Q: The target is the META domain-containing protein from Jiulongibacter sediminis, or perhaps one domain of it. The binder is an 80-residue minibinder. How does the starting design sit?
Target sequence: MRKKLRAGIIILMLLGITSSCTKKDGLSPFSFSDQNSQIPLGRYQLMFYEDVNEVPYEIILEVKGPANPEGDYLINGRSVVNFYFSTTRIEATQKAFAVNSLGSTKIGGNREELEFESDYFERLSAVQQFELKSEGKNLILYPGGSKESFMTFKRAELPQ
Starting binder sequence: MEYVEREIEVEGVRIRFRVPALFADEVERSLRELLSEEIRGARRNGLVARFRREGDYTYIEYYRDDSEEPSEVDIPFELV

This is the structural model for those sequences.
């Protein structure tokens, strides 16, 4: 249970959340007190998998606003070579993240690029849950039914 | 699922694609961004970006071609 009285004090204790945002979380961030129930809106860059230390490509996932009131969201991004687009069921309380459909452009690349891209799509299509950590600076997606497989993203600035 | 066909022009290249209507605006925006950058980047290096369909993919290739005829190119789209 989040105690709003003590949440103010605890929020101050989260001082280093964003680039030492000069430890001002308690002054302004309390206005978004439902962090635990957040839809992971925004733009993210893939950093690693459980079995890949460093992703050698700039892979982007963007969670856009809802496509309908039933909890489907529009997602797009840049995989290794291509752009991809999906509708995805996202539910914040149970942290559900389930791709309904996924499509991509078919721009060619070398074998290694296309294999990495195919693996990315396979993992993404298997995601069942997400977590937000570091006050939304990290998005973690969990392919399959356990947390042993994971895809960790960092929040990216929007070039819009 | 309903598909739409669009044709856009980016840096003198006509680009056709057929995609689900739901994604059409985002696909168009993404292709404009990518292809503008690829074509301009090639020009900065004295190259011409050309597009070649091979099988299910369209490849972007770079040449020192002295002809820059506008071309019509398909960018395929597939559901995964």
């Amino acid at each position: 249970m989040r105690k709003k009285l003590r949440a103010g004090i605890i929020i101050l204790m989260l001082l280093g959340i964003t680039s030492s945002c000069t430890k001002k979380d308690g002054l302004s961030p309390f206005s978004f007190s439902d962090q635990n129930s957040q839809i992971p809106l925004g733009r993210y860059q893939l950093m690693f998998y459980e079995d890949v230390n460093e992703v050698p490509y700039e892979i982007i996932l963007e969670v856009k606003g809802p496509a309908n009131p039933e909890g489907d969201y529009l997602i797009n991004g840049r995989s290794v070579v291509n752009f991809y687009f999906s509708t995805t069921r996202i539910e914040a309380t149970q942290k559900a993240f389930a791709v309904n459909s996924l499509g991509s452009t078919k721009i060619g690349g070398n074998r290694e690029e296309l294999e990495f891209e195919s693996d990315y799509f396979e993992r993404l299509s298997a995601v069942q849950q997400f977590e937000l950590k570091s006050e939304g600076k990290n998005l973690i997606l969990y392919p399959g039914g356990s947390k042993e497989s994971f895809m960790t993203f960092k929040r990216a600035e929007l070039p819009q | 699922m309903e598909y739409v066909e669009r044709e856009i022009e980016v840096e003198g290249v006509r680009i056709r694609f057929r995609v689900p209507a739901l994604f059409a605006d985002e696909v168009e925006r993404s292709l404009r961004e990518l292809l503008s950058e690829e074509i301009r980047g090639a020009r900065r290096n004295g190259l011409v970006a050309r597009f070649r369909r091979e099988g299910d993919y369209t490849y972007i290739e770079y040449y020192r071609d002295d002809s820059e005829e506008p071309s019509e190119v398909d960018i395929p789209f597939e559901l995964v």

A: Binder helix 1 lies over a greasy patch on the target's strands, with Phe23, Glu26 and Val27 against the target's Phe85, and Ser30 and Leu34 against its Phe83. Binder strands 4 and 6 run along the target's stretch from Leu102 to Gly109, joined to it by backbone hydrogen bonds. Every pose and every binding effect discussed here is a computed estimate from modelled structures, and none has been tested in the lab. A swap is kept only if it beats the running best, which for now is this design.

Q: Round one is R29Q. Arg29, on helix 1, sits near the target's Lys64, positive beside positive. Does neutral glutamine change anything?

A: Hardly: the variant is predicted to bind about as well as the running best, which stays as it was. Gln29 makes no lasting contact with the target, and neighbouring Glu26 loses its packing on Lys64. The like-charge pair probably costs little, perhaps because the side chains can point apart.

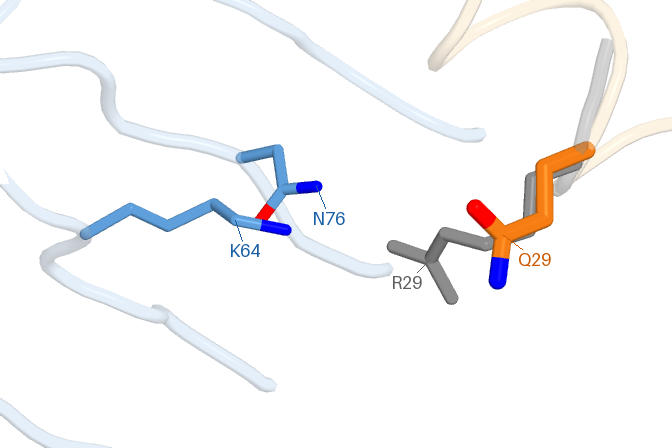
Close-up of R29Q on the binder, with the target's Lys64 and Asn76; the old side chain is gray, the new one orange and the target's residues blue. In every panel, a dashed line is a polar contact in that particular model; some don't hold up in repeat predictions, and the text doesn't count them.

Q: The next round pairs Y57W/E78D. Tyr57, on strand 4, hydrogen-bonds to the target's Lys106 and packs on Lys106, Gly108 and Leu114. Glu78, on strand 6, forms a salt bridge with Lys106. How does the pair do?

A: It is expected to be a weaker binder, so neither swap is kept. Trp57 packs on the same residues plus Ile107 but loses the hydrogen bond, and Asp78 keeps its backbone bond to Ser104 but not the salt bridge. The lost polar links to Lys106 may explain the drop, though the pair can't be split.

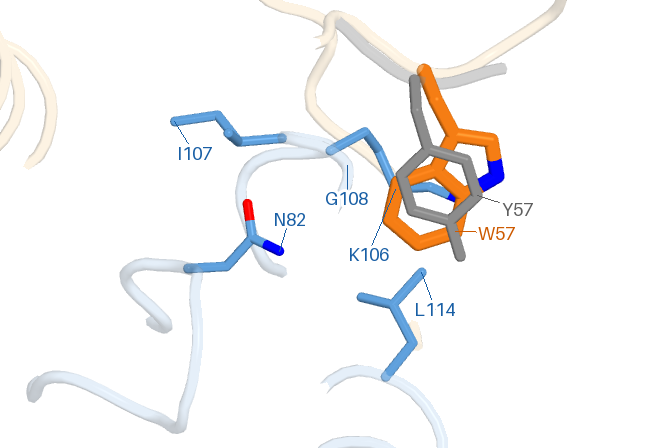
Close-up of Y57W on the binder, with the target's Lys106, Ile107, Gly108 and Leu114.

Q: Now F23A/I60A. Phe23, on helix 1, packs on the target's Phe85, Ser86 and Thr87; Ile60, on strand 4, packs on its Ile107. What follows from trimming both to alanine?

A: This double swap underperforms the running best in silico by a wide margin, and is dropped. Ala23 reaches only Phe85, and Ala60 has no steady contact. Lost greasy surface is the likely reason, but the round can't say which position matters more.

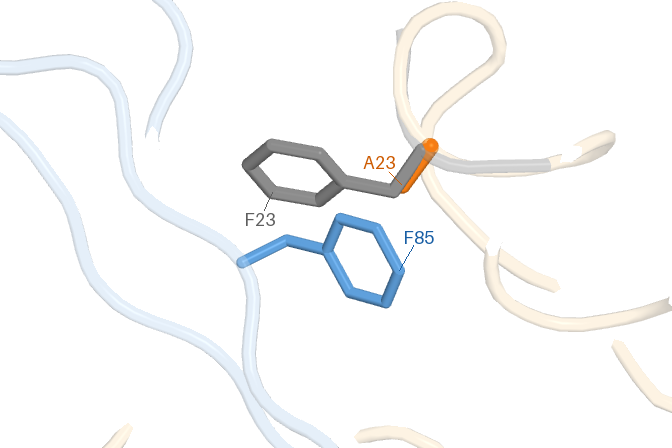
Close-up of F23A on the binder, with the old binder laid onto the new pose, near the target's Phe85.

Q: Then Y59I. Tyr59, on strand 4, lies against the target's Gly108 and Gly109. Does a branched, greasy residue do as well?

A: No, it is expected to be a much weaker binder, and Tyr59 stays. Ile59 still touches Gly108 but not Gly109. It has neither ring nor hydroxyl, and either loss could matter.

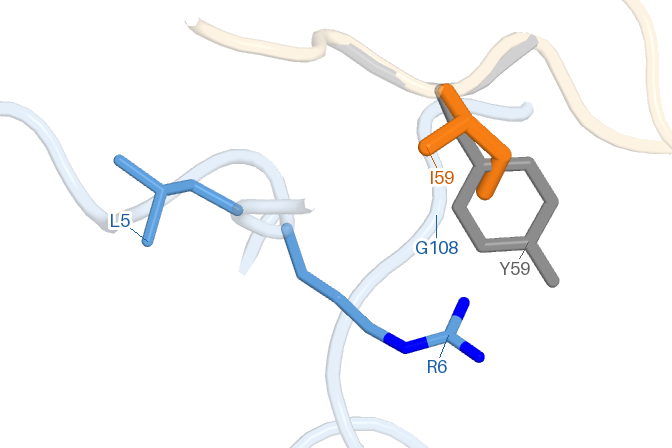
Close-up of Y59I on the binder, with the old binder laid onto the new pose, near the target's Gly108, Arg6 and Leu5.

Q: Round five is E26A. Glu26, mid-helix, has a salt bridge with the target's Lys64, a hydrogen bond to its Asn76 and packing on Phe85. What if all that polar reach goes?

A: The variant outperforms the running best in silico, so E26A is carried forward. Ala26 keeps only the packing on Phe85. Contacts alone wouldn't foretell this gain; one inference is that holding a charged group beside an aromatic ring costs more than its polar bonds repay.

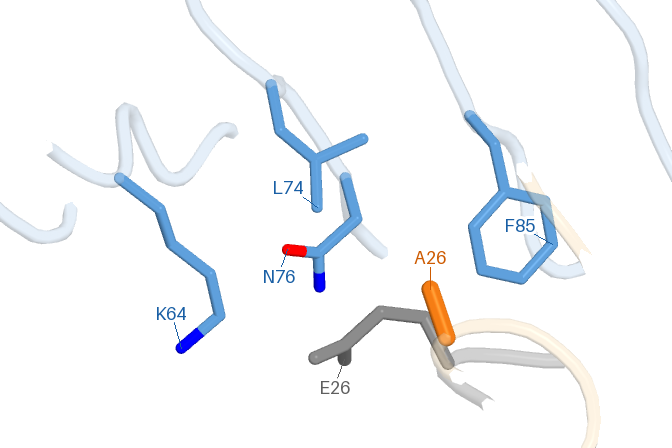
Close-up of E26A on the binder, with the target's Lys64, Leu74, Asn76 and Phe85.

Q: With Ala26 in place, E78L comes next. Glu78 pairs its charge with the target's Lys106, while its backbone bonds to Ser104. Can leucine stand in?

A: It is predicted to bind far less well, and Glu78 remains. Leu78 keeps the backbone bond and still packs on Lys106, but the salt bridge is gone, the pose shifts and Tyr57 loses Leu114. A greasy side chain can't answer the lysine's charge, which is the probable problem.

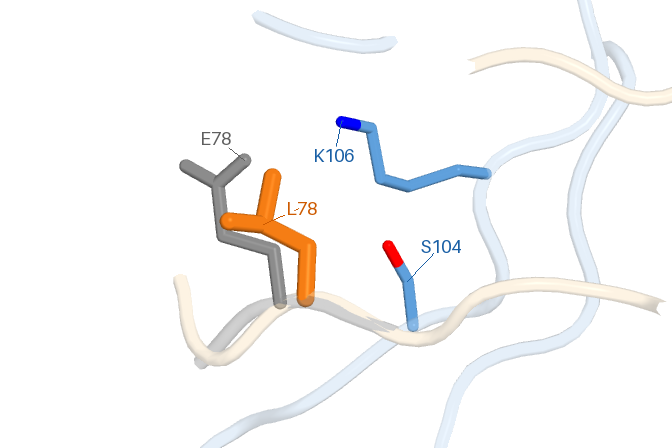
Close-up of E78L on the binder, with the target's Ser104 and Lys106.

Q: Y57R revisits strand 4, where Tyr57 now packs on the target's Lys106, Gly108 and Leu114. Would a long, charged side chain help?

A: Far from it: a much weaker binder is expected, and the swap is discarded. Arg57 gains a side-chain hydrogen bond to the backbone of Ile107, and the binder's Asp56 picks up a salt bridge with Lys106, yet Leu114 is lost. Placing a positive charge near Lys106 likely outweighs those gains.

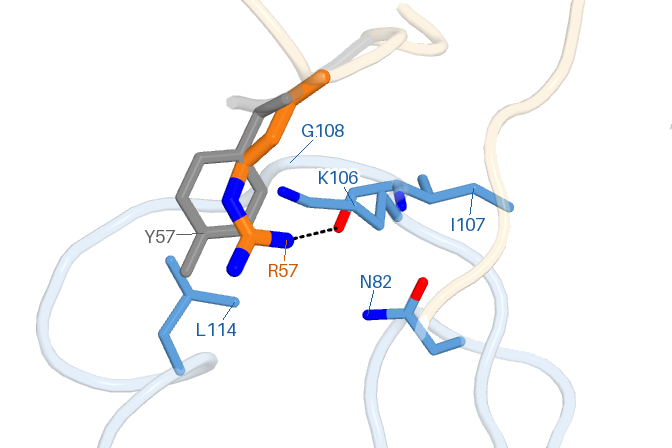
Close-up of Y57R on the binder, with the target's Lys106, Ile107, Gly108 and Leu114.

Q: L34F/Y57M changes two places at once. Leu34, on helix 1, packs on the target's Phe83; Tyr57 is as before. Is flexible methionine better at 57?

A: The pair falls well short of the running best in silico, and neither swap survives. Phe34 adds contact with Ile107, while Met57 keeps Lys106 and Leu114 but loses Gly108. Losing tyrosine's ring may be to blame, although Phe34 can't be cleared.

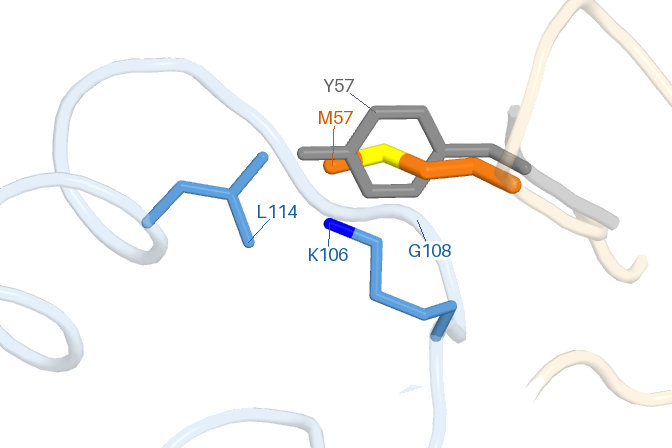
Close-up of Y57M on the binder, with the old binder laid onto the new pose, near the target's Lys106, Gly108 and Leu114.

Q: Y59F removes just one hydroxyl from Tyr59, which packs on the target's Gly108. Does so small an edit register?

A: It does. Phe59 is expected to make a weaker binder, so tyrosine is retained. The contact with Gly108 survives, so the contacts don't explain the loss; the missing hydroxyl is the only chemical difference, which hints that polarity is useful here.

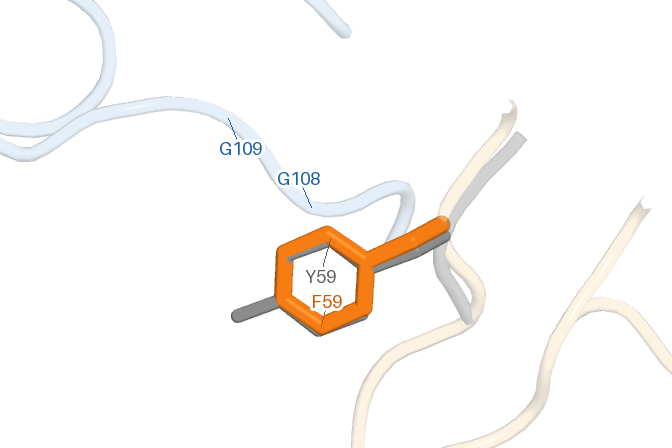
Close-up of Y59F on the binder, with the target's Gly108 and Gly109.

Q: And Y59V, which puts a small, greasy side chain against the same Gly108?

A: Again the prediction is weaker binding than the running best, which is unchanged. Val59 only grazes Gly108. It is both smaller than tyrosine and without a polar group, and either may count.

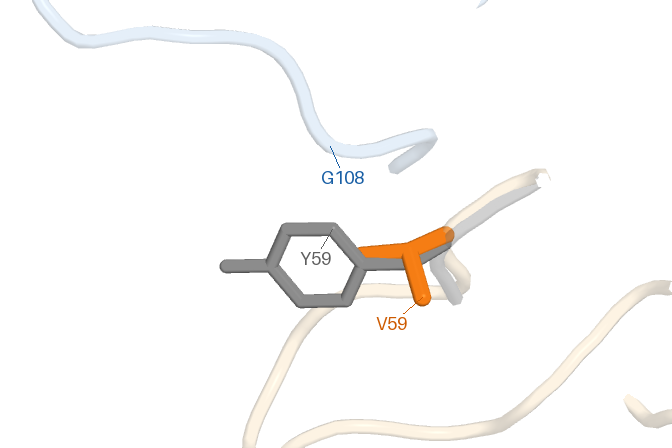
Close-up of Y59V on the binder, with the old binder laid onto the new pose, near the target's Gly108.

Q: L34Y/Y59N gives Leu34, which rests on the target's Phe83, a ring and a hydroxyl, and turns Tyr59 into a small polar residue. Where does that land?

A: Level with the running best, by prediction, so nothing is carried forward. Tyr34 spreads over Arg78, Phe83 and Ile107, while Asn59 scarcely meets Gly108. Gains at 34 may be offsetting a loss at 59, but the pair doesn't show it.

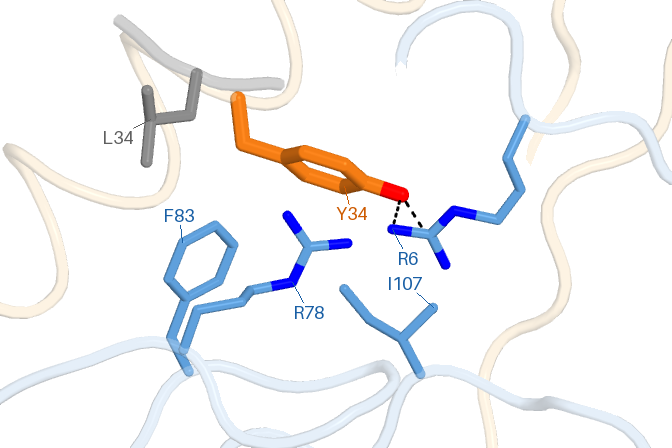
Close-up of L34Y on the binder, with the old binder laid onto the new pose, near the target's Arg78, Phe83 and Ile107.

Q: F77S moves to strand 6, where Phe77 packs on the target's Phe85, Gly103 and Ser104. Can tiny serine hold that spot?

A: Much weaker binding is predicted, and Phe77 stays. Ser77 touches only Phe85. The binder's Pro20 moves onto Phe85, but Ala26 leaves it and Ile60 leaves Ile107. Serine is probably too small to fill the space.

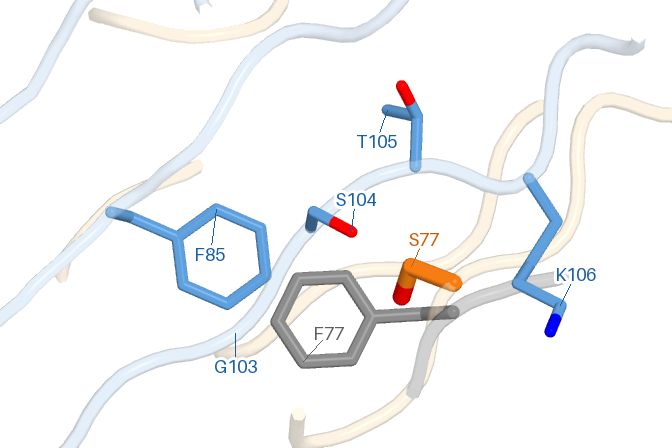
Close-up of F77S on the binder, with the target's Phe85, Gly103, Ser104 and Thr105.

Q: F77T offers a little more bulk at the same place. Is that enough?

A: Not by the predictions, which put it far behind the running best; it is rejected. Thr77 meets Phe85, Ser104 and Thr105, so the number of neighbours isn't the issue, but Ala26 and Ile60 again lose their contacts. Threonine still lacks the bulk of a ring, the likeliest shortfall.

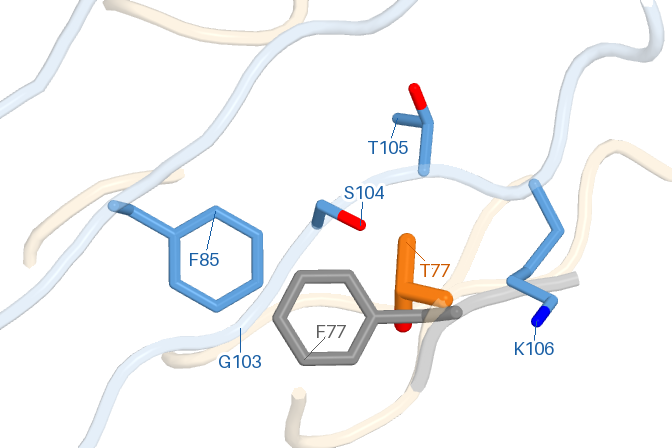
Close-up of F77T on the binder, with the target's Phe85, Ser104 and Thr105.

Q: F23V tests helix 1 alone. Phe23 now packs on the target's Leu74, Phe85, Ser86 and Thr87. Does a mid-sized greasy residue suffice?

A: It is expected to be a much weaker binder, and Phe23 is kept. Val23 holds only Phe85 and the pose shifts. New salt bridges appear, from the binder's Glu33 to Arg43 and from Asp56 to Lys106, without rescuing it. Valine seems too small to cover the patch.

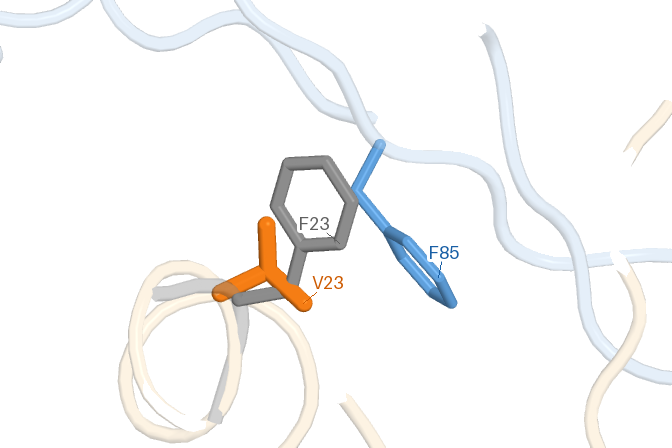
Close-up of F23V on the binder, with the old binder laid onto the new pose, near the target's Phe85.

Q: F77E puts a negative charge where Phe77 meets the target's Phe85, Gly103 and Ser104. How does that fare?

A: Very poorly in silico, and the running best stands. The model finds no placement it can trust, so there are no new contacts to read. A charge facing a greasy ring such as Phe85 is the plausible culprit.

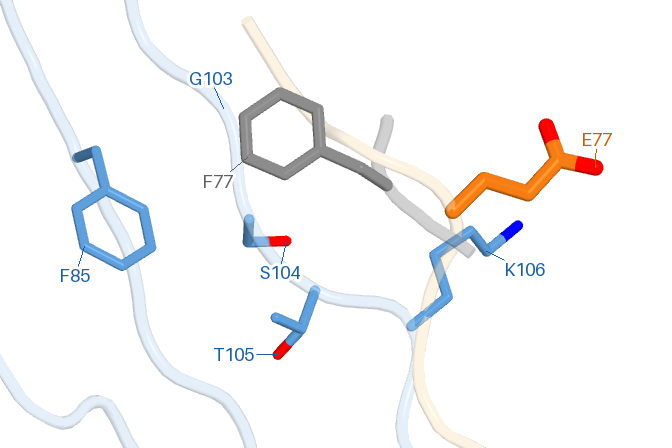
Close-up of F77E on the binder, laid onto the earlier design's pose, with the target's Phe85, Gly103 and Ser104.

Q: F23N/E38T changes two helix residues: Phe23, on its greasy patch, and Glu38, which has a salt bridge with the target's Arg78. Can polar asparagine find partners?

A: It finds several, yet the pair is predicted to bind far more weakly and is set aside. Asn23 hydrogen-bonds to Asn76 and to the backbone of Ile75 and Ser86, but packs only on Phe85; Thr38 has no steady contact. Those bonds probably can't replace the lost greasy cover, and losing Glu38's charge may add to the harm.

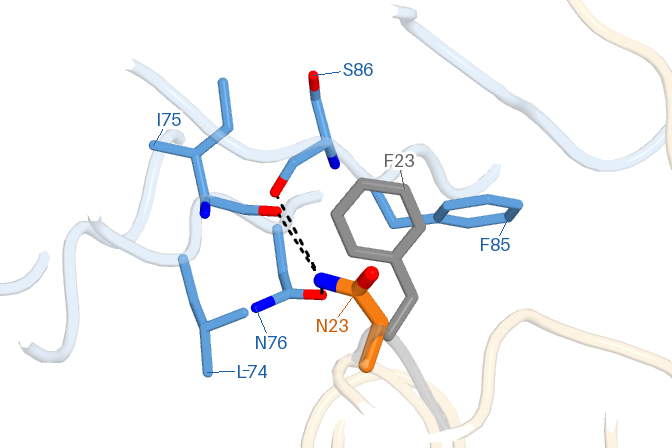
Close-up of F23N on the binder, with the old binder laid onto the new pose, near the target's Leu74, Ile75, Asn76, Phe85 and Ser86.

Q: L34E/V80L comes next. Leu34 packs on the target's Phe83; Val80, near the chain's end, packs on Leu102 and Phe121 and bonds to Leu102 through its backbone. What does this pair do?

A: It is expected to be a stronger binder than the running best, and both swaps are carried forward. Glu34 still packs on Phe83 and adds a salt bridge with Arg43. Leu80 keeps all of Val80's contacts, while Tyr57 loses Leu114. The new charge pair is the likelier source of the gain, but the two swaps aren't separated.

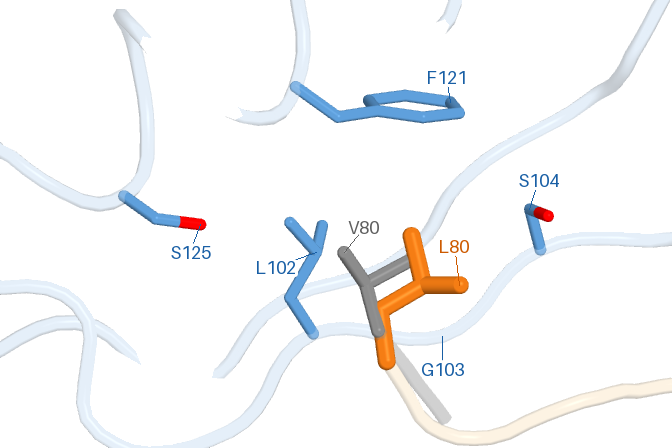
Close-up of V80L on the binder, with the target's Leu102 and Phe121.

Q: Which design ends up on top?

A: The one from this last round, carrying E26A, L34E and V80L. It is predicted to be a far stronger binder than the starting design.
Final binder sequence: MEYVEREIEVEGVRIRFRVPALFADAVERSLREELSEEIRGARRNGLVARFRREGDYTYIEYYRDDSEEPSEVDIPFELL

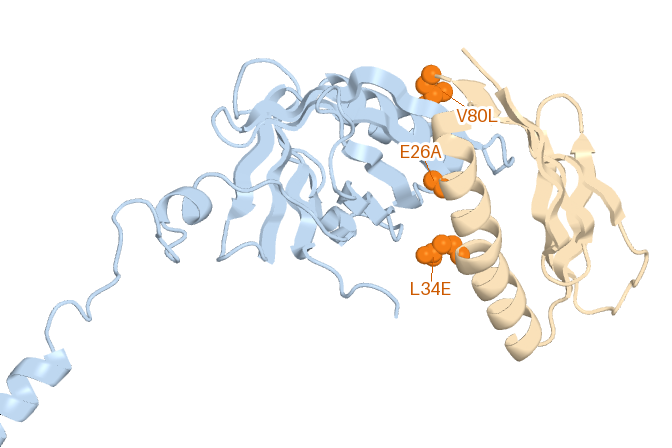
The whole final complex, with the target pale blue, the binder pale orange and the side chains that differ from the start shown as orange spheres.

Q: So what does this target want from a binder?

A: The predictions favor large aromatic residues at 23 and 77, over the target's Phe85. Every smaller or polar replacement tried there does much worse, even when it gains hydrogen bonds, though two of the three at 23 come with a second swap. At 26, small alanine is favored over glutamate.

Around the greasy patch, matched charge looks useful. Glu78 suits Lys106, and both replacements that lose that salt bridge do worse, one of them alongside Y57W. Glu34 facing Arg43 appears in the best design, though its share of the credit is unsettled, as is Leu80's. Keeping Glu38 opposite Arg78 is sensible but never tested alone.

On strand 4, Tyr57 is the safest choice: arginine fails alone, and tryptophan and methionine fail in pairs. Tyr59 is favored over isoleucine, valine and phenylalanine; asparagine holds level only alongside L34Y, so its own effect is unknown.

What to avoid, then, is shrinking or charging the aromatic anchors, putting positive charge at 57 beside Lys106, and counting polar contacts as gains in themselves, since E26A gives up several and is still predicted to improve binding.